# Exploring a minibinder interface with a bacterial DUF6883 protein

The target was a bacterial DUF6883 domain-containing protein.

Target sequence: MKLPNAHLAVVEREKITGYLLNTEHLYGASKARFFSQFGFRSTDWETMVQALREHGQHYEVSRTRETFFGPRFEVDGELNTPDGRAPRVRTVWQLDHGEVAPRLITAYPYRG

Starting minibinder sequence: MTLEEAKKLVEKNIKDPEKRKKVLKVVELIYEDAQERKKLAGKAFLKGSIALRAIKDKYGIELNTKEKEFIKELVKKLQ

The two are predicted to dock like this:
Amino acid sequence: MKLPNAHLAVVEREKITGYLLNTEHLYGASKARFFSQFGFRSTDWETMVQALREHGQHYEVSRTRETFFGPRFEVDGELNTPDGRAPRVRTVWQLDHGEVAPRLITAYPYRG
Amino acid sequence: MTLEEAKKLVEKNIKDPEKRKKVLKVVELIYEDAQERKKLAGKAFLKGSIALRAIKDKYGIELNTKEKEFIKELVKKLQ
């Protein structure tokens, strides 16, 4: 199955600039170093938003989990990167109860 | 905030025994989701309005105005 309403998927700017590409973030620094080494830059955060949205749209959901706030989806596959190396990543999406658009929770390298 | 601290606040703020029992269970689920989000993304990013919607729509619990404000504040503390 595909991510529900994947064409509406939301990736917030703050998730990119404040976390996934923020090398000073307490919890996100290792992820930020990973994505930066593949060519993503905070000054061009839109490129990463597009890559993550495309990742969520292109691949099938590998795992669905029910949460109090609504279903959470894991999507596995290659991420288009500025340097073209296309590492495998997992994107994690939340569809909050009553909302129509899934929203990115996080992304990280994942080969399984 | 620990789960035990959150449960104590529920006991202080939800007086009806049957409603309190249901809300205690729901708060446990909210806490578990918050912990998982923190593990995944470093911060929970919980929204009180979504919690209230789910409480009503998925769990069938009717909260009065005071109880709704309590839930909103609790969700803030779990961030």

All structures and binding changes described here were computed by a model, not measured.

## The binder's loop and its flanking helices

The first candidate, K47S, was predicted to bind better than the starting design. Lys47, in the binder's loop between helices 2 and 3, had sat close to the target's Arg103, whereas serine only grazed the target's Phe69. Removing a repulsion between positive charges probably helped. This candidate became the reference, the best design so far and the base for further replacements.

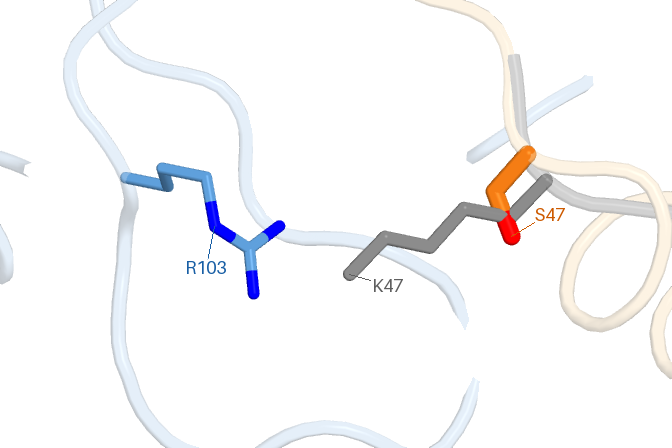
K47S beside the target's Arg103, with the old side chain in gray, the new one in orange and target residues in blue. The close-ups each come from a single predicted structure, whose polar contacts are dashed; some don't hold up in repeat predictions, and the text doesn't count them.

With L40V, the modelled interaction got much weaker. The binder's Leu40, in helix 2, had rested against the target's Thr106 and made a backbone hydrogen bond to its Lys31. Valine kept both and added backbone bonds to the target's Tyr19 and Thr106, while the binder's Ala41 lost touch with Tyr19. The contacts do not readily explain so large a drop, though a shorter, beta-branched side chain may have fitted poorly.

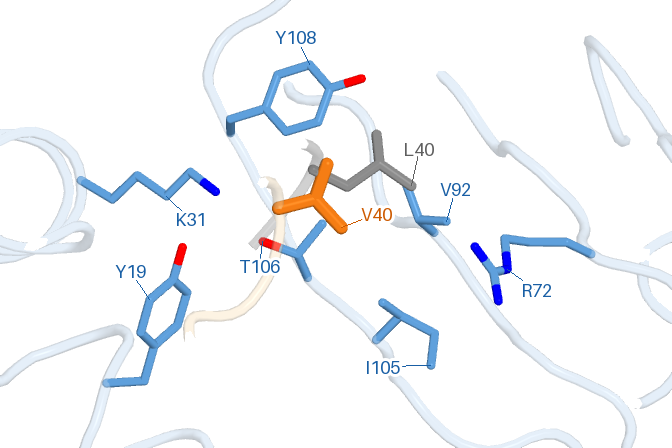
L40V among target residues including Tyr19, Lys31, Ile105 and Thr106.

Predicted binding was far weaker for E36P, and the model could not place this binder with confidence. Glu36, in the binder's helix 2, had formed salt bridges with the target's Arg65 and Arg72. Proline has no charge to offer them and tends to disrupt helices, and either could have mattered.

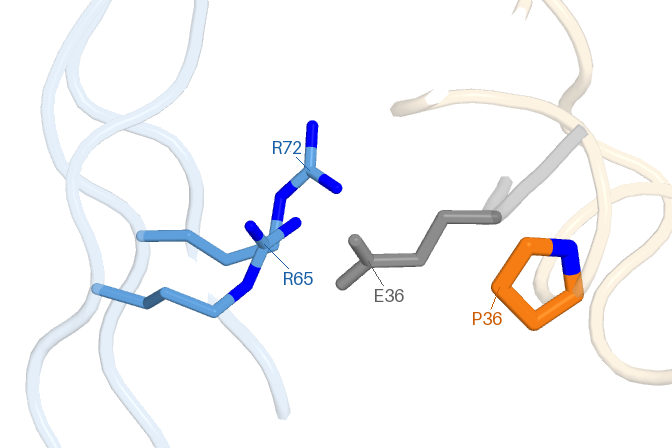
E36P laid onto the reference's pose, near the target's Arg65 and Arg72.

G42P + I50V was predicted to bind better. In the binder's loop, Gly42 had only brushed the target's Tyr19 and Tyr27, but proline settled against Tyr19 and His25. In helix 3, Val50 kept isoleucine's contact with the target's Asp96 and gave up the one with Phe69.

Elsewhere, the binder's Leu29, Arg37 and Leu40 gained contacts with the target's Phe69, Gln94 and Arg72, respectively. Binder residues Val26 and Ile30 left the target's Phe68, and Leu40 lost its backbone bond to the target's Lys31. Proline may have stiffened the loop while adding contact surface, but neither replacement was tested alone. Both entered the reference.

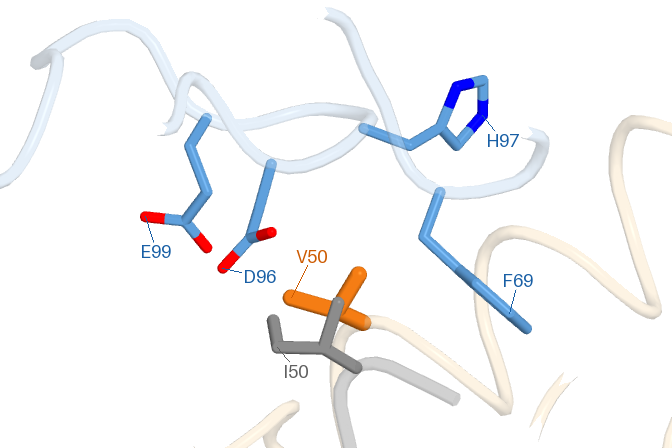
I50V with the target's Phe69, Asp96, His97 and Glu99.

## Around the target's Phe68 and Phe69

I30L + A51E made the modelled interaction much weaker and left the binder's position uncertain. The binder's Ile30, in helix 2, had leaned on the target's Phe69, which Ala51 in helix 3 touched only lightly. Either a reshaped hydrophobic side chain or a new charge beside that ring could have been responsible.

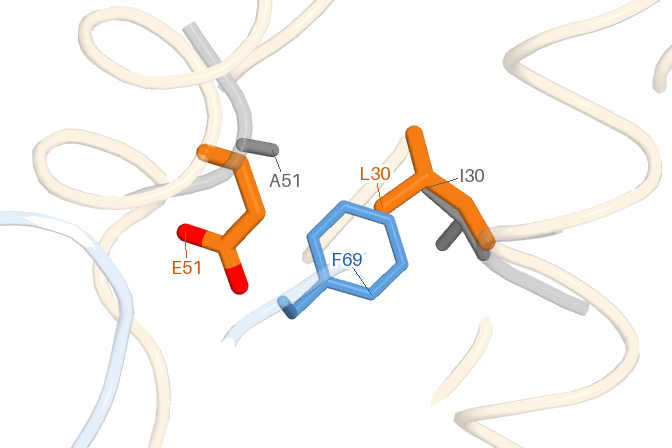
I30L + A51E laid onto the reference's pose, beside the target's Phe69.

The candidate D33E + K58S was predicted to bind far worse, with no reliable placement on the target. Asp33 in the binder's helix 2 had touched the target's Phe69 and formed a salt bridge with its Arg72. Lys58 in helix 3 had lain against the target's Phe68 and hydrogen-bonded to its backbone. Glutamate lengthened one side chain and serine shortened the other, and their effects could not be separated.

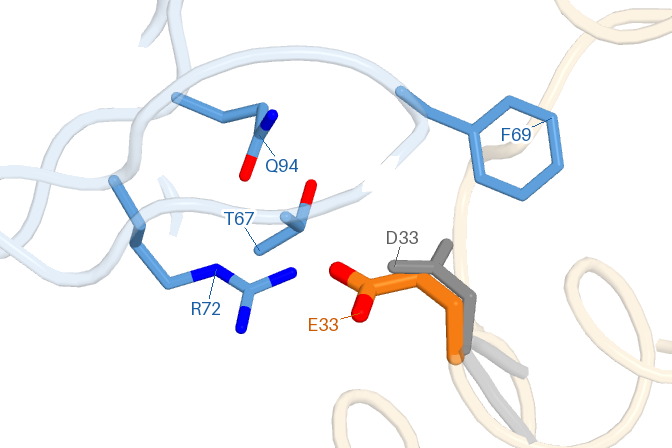
D33E laid onto the reference's pose, with the target's Thr67, Phe69, Arg72 and Gln94.

## Beside the target's Ile105

Predicted binding was weaker with A44S. Like alanine, the serine in the binder's loop touched the target's Ile105, and it added a hydrogen bond to the target's Lys15. That bond may not have repaid the cost of taking a hydroxyl group out of water and setting it beside a nonpolar side chain.

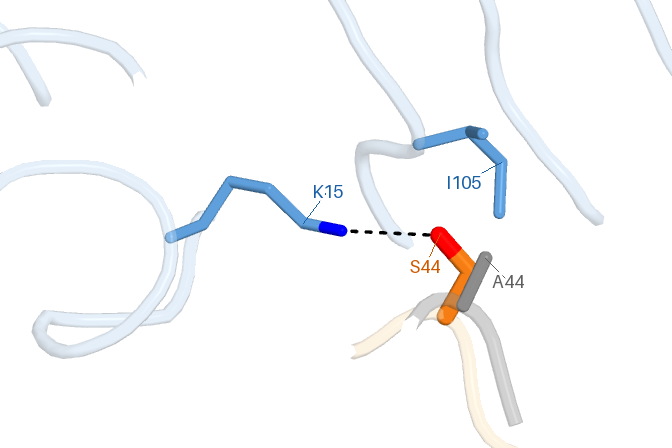
A44S with the target's Lys15 and Ile105.

L40G was predicted to bind much worse, and no dependable complex emerged. In the current reference, the binder's Leu40 lay against the target's Arg72 and Ile105. Glycine removed that side chain and may also have loosened helix 2. Together with the valine result, this suggested that the site needed leucine's reach.

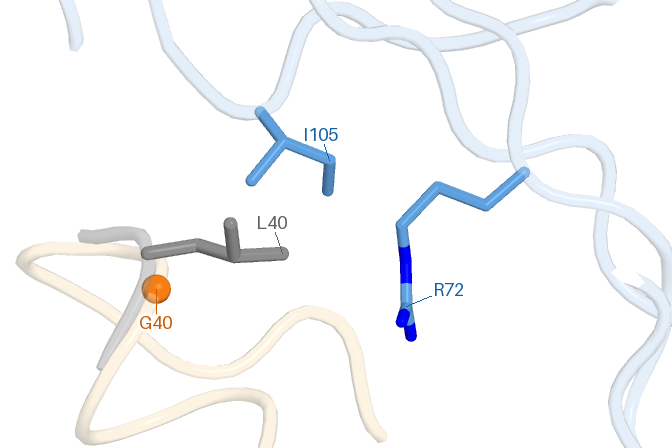
L40G laid onto the reference's pose, near the target's Arg72 and Ile105.

## The target's Phe68 and the edges of the interface

The modelled interaction got stronger with Y59E. Tyr59, in the binder's helix 3, had rested on the target's Phe68, which glutamate hardly reached. Meanwhile, the binder's Val26 came against the target's Phe68 and Phe69, and its Lys58 against the target's His97. A salt bridge from the binder's Lys43 to the target's Glu14 disappeared. Removing the bulky ring may have let neighbouring residues seat better. Y59E was carried into the reference.

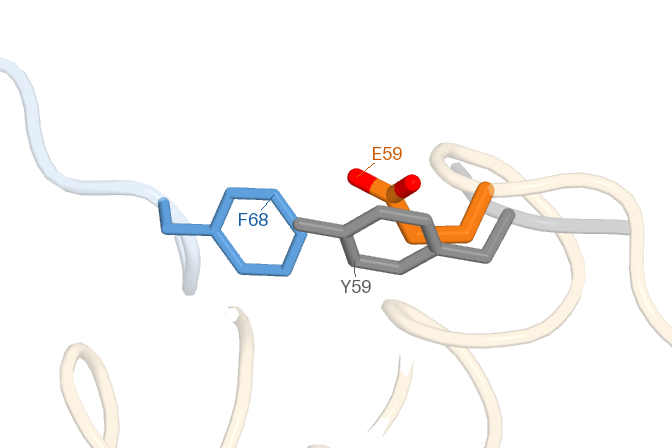
Y59E next to the target's Phe68.

For D33S + K58R, predicted binding was far weaker and the binder found no convincing position. Serine removed the charge that the binder's Asp33 had offered the target's Arg72. Arginine kept the charge of the binder's Lys58 but put a broader group where lysine had fitted against the target's Phe68 and His97. Either change could have done the damage.

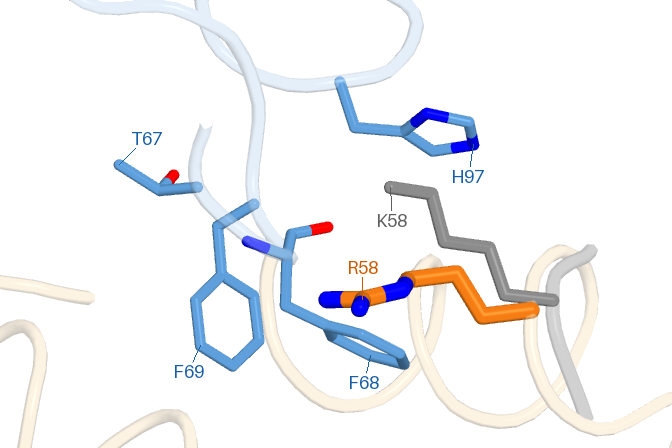
K58R laid onto the reference's pose, with the target's Thr67, Phe68, Phe69 and His97.

V26A + K43D left predicted binding about the same. In the binder's helix 2, alanine lost valine's contacts with the target's Phe68 and Phe69. In the loop, Lys43 had only skimmed the target's Glu14 and Lys15, whereas aspartate lay against Lys15 and formed a salt bridge with it. The binder's Ala44 also slipped off the target's Ile105. Gains and losses may have cancelled, and the reference stayed unchanged.

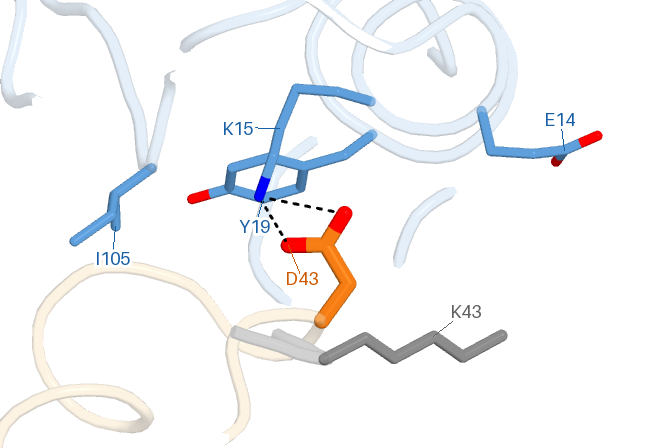
K43D with the target's Glu14, Lys15, Tyr19 and Ile105.

D33E + K58I was predicted to bind much worse. The binder's Glu33 preserved aspartate's contacts with the target's Phe69 and Arg72. Its Ile58 still touched the target's Phe68, but lacked lysine's hydrogen bond to that residue's backbone and the contact with His97.

Although the binder's Val50 reached the target's Phe69, its Val26 lost both phenylalanines and its Glu36 lost the salt bridge to the target's Arg65. The pair seemed to disturb the wider fit, even with the charge at position 33 conserved.

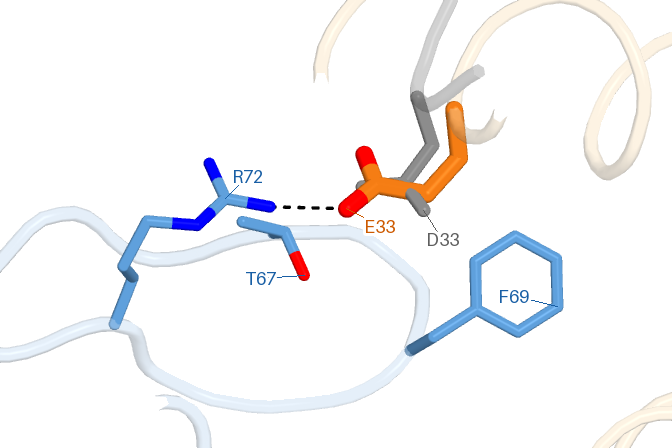
D33E with the target's Thr67, Phe69 and Arg72.

## Along the target's Asp96 and His97

With S47R + A54T, the modelled interaction was essentially unchanged. The binder's Ser47 had no steady partner, while arginine formed salt bridges with the target's Asp96 and Glu99 but again put a positive charge near its Arg103. In helix 3, Thr54 kept alanine's contacts with the target's Phe68 and Phe69 and added His97, which the binder's Lys58 lost. Attraction and repulsion may have offset each other, and neither replacement was kept.

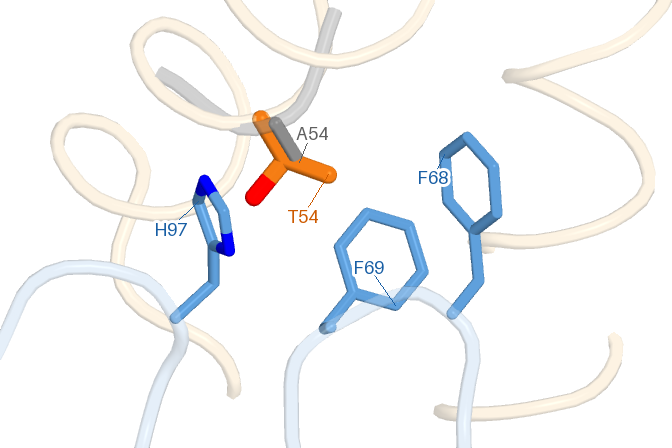
A54T with the target's Phe68, Phe69 and His97.

R53M made predicted binding far weaker. Arg53, in the binder's helix 3, had lain along the target's His97 and Gly98 and hydrogen-bonded to the His97 backbone. Methionine, unable to donate that bond, retained only Gly98. The binder's Glu36 also lost its salt bridge to the target's Arg72.

New contacts from the binder's Val50 to the target's Phe69 and Glu99, and a salt bridge from its Lys43 to the target's Glu14, did not compensate. Arginine's polar tip probably anchored this part of the helix.

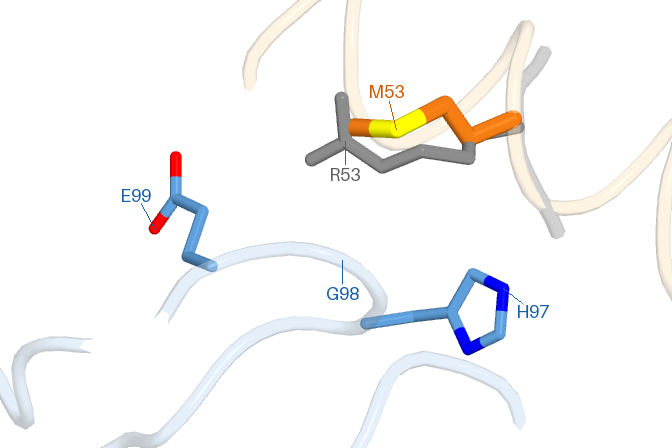
R53M with the target's His97, Gly98 and Glu99.

The R37L candidate was predicted to bind much worse. Arg37, in the binder's helix 2, had touched the target's Gln94 and formed a salt bridge with its Asp96, despite sitting near the positive Arg72. Leucine touched only Arg72, while the binder's Ala44 gained a backbone hydrogen bond to the target's Arg103. The salt bridge was apparently worth more than relief from the nearby like charge.

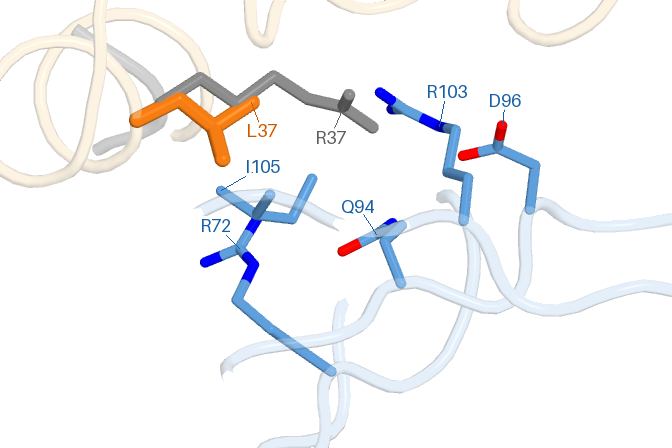
R37L with target residues including Arg72, Gln94 and Asp96.

## The binder's helix 2 and adjoining loop

The modelled interaction got far weaker with D33L + P42Q, and the binder's placement became unreliable. Leucine could not reproduce the salt bridge from the binder's Asp33 to the target's Arg72. Glutamine replaced the rigid loop proline that had met the target's Tyr19 and His25. Lost charge pairing, a looser loop or both could account for the result.

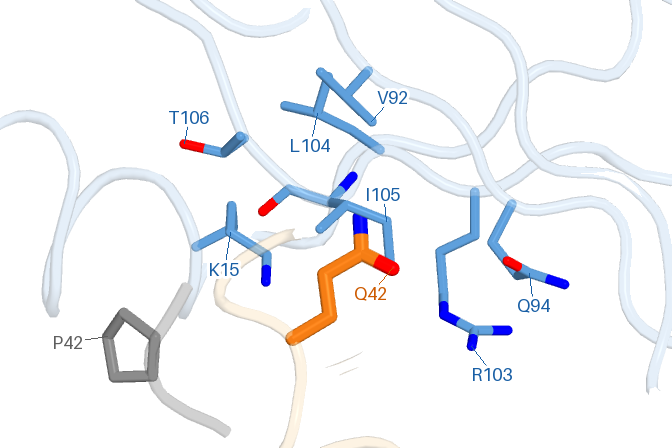
P42Q laid onto the reference's pose, with target residues including Lys15, Gln94, Arg103 and Ile105.

I30V + A44M gave much weaker predicted binding. The binder's Val30 still met the target's Phe69, and its Met44 added the target's Gln94 to alanine's contact with Ile105. Farther away, the binder's Val50 gained the target's Phe69, but its Val26 and Ala54 left the target's Phe68 and its Glu36 lost the bridge to the target's Arg72. The larger methionine may have nudged the binder out of position, though the smaller valine could also have contributed.

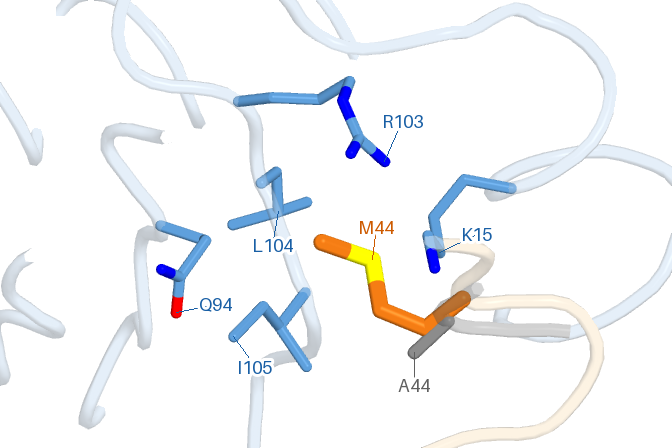
A44M with target residues including Gln94, Arg103 and Ile105.

With L29N, the binder was predicted to bind far worse and could not be positioned confidently. Leu29, in its helix 2, had contacted the target's Phe68 and Phe69. Asparagine is similar in size but polar, and probably made a poor partner for those aromatic rings.

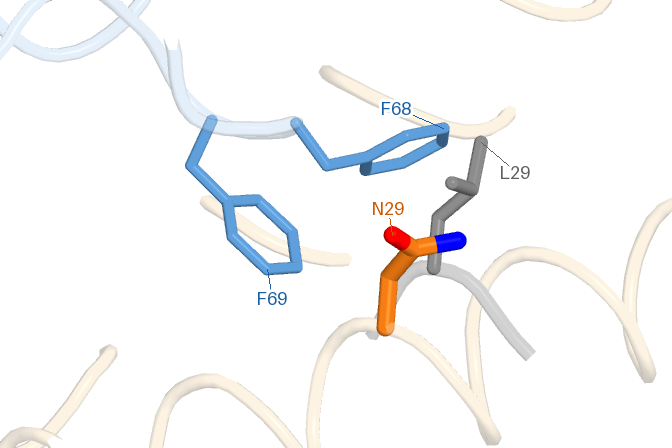
L29N laid onto the reference's pose, beside the target's Phe68 and Phe69.

Predicted binding was also much weaker for R37H, again without a trustworthy arrangement of the complex. Histidine is shorter than arginine and mostly uncharged at neutral pH, so it was unlikely to sustain the salt bridge from the binder's position 37 to the target's Asp96. As with leucine, the result pointed to a need for both length and positive charge.

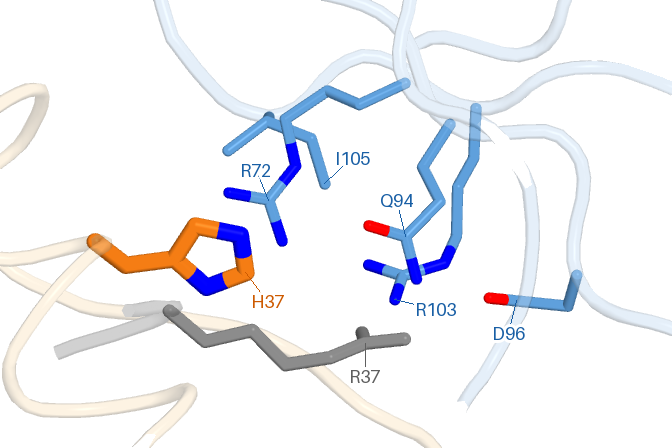
R37H laid onto the reference's pose, with target residues including Arg72, Gln94 and Asp96.

## The whole interface

The best design overall carried G42P + K47S + I50V + Y59E. It was predicted to bind far better than the starting design, and its interface was modelled with confidence.

Final sequence: MTLEEAKKLVEKNIKDPEKRKKVLKVVELIYEDAQERKKLAPKAFLSGSVALRAIKDKEGIELNTKEKEFIKELVKKLQ

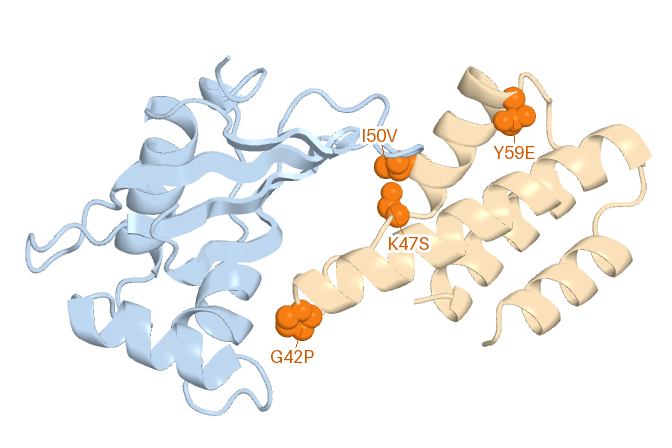
The final complex, with the target in pale blue, the binder in pale orange and the side chains that differ from the start as orange spheres.

The predictions favored nonpolar side chains around the target's Phe68 and Phe69. The clearest case was the binder's Leu29, accompanied by Val26, Ile30, Leu46 and Ala54. By the target's Ile105, they favored leucine at binder position 40 over smaller residues, and alanine at 44 over serine. Pro42 against the target's Tyr19 and His25, and Val50 against its Asp96, were favored as a pair.

Among polar contacts, the predictions favored a long, positive side chain at binder position 37 for the target's Asp96, and arginine at 53 for the target's His97 backbone. The binder's Asp57, never varied, also hydrogen-bonded to His97. The acidic Asp33 and Glu36 of the binder complemented the target's Arg72, with Glu36 reaching Arg65 too, while the binder's Lys58 bonded to the target's Phe68 backbone. These three looked worth keeping, although positions 33 and 58 were never changed alone and 36 was tested only with proline.

The predictions argued against an uncompensated positive charge at binder position 47 near the target's Arg103, a polar residue at 29, and proline or glycine at the helix 2 positions where they were tried. At 59 they preferred glutamate to tyrosine, even though it touched the target less. Added hydrogen bonds and salt bridges did not by themselves ensure stronger predicted binding, so each replacement is best judged by its effect on the whole interface.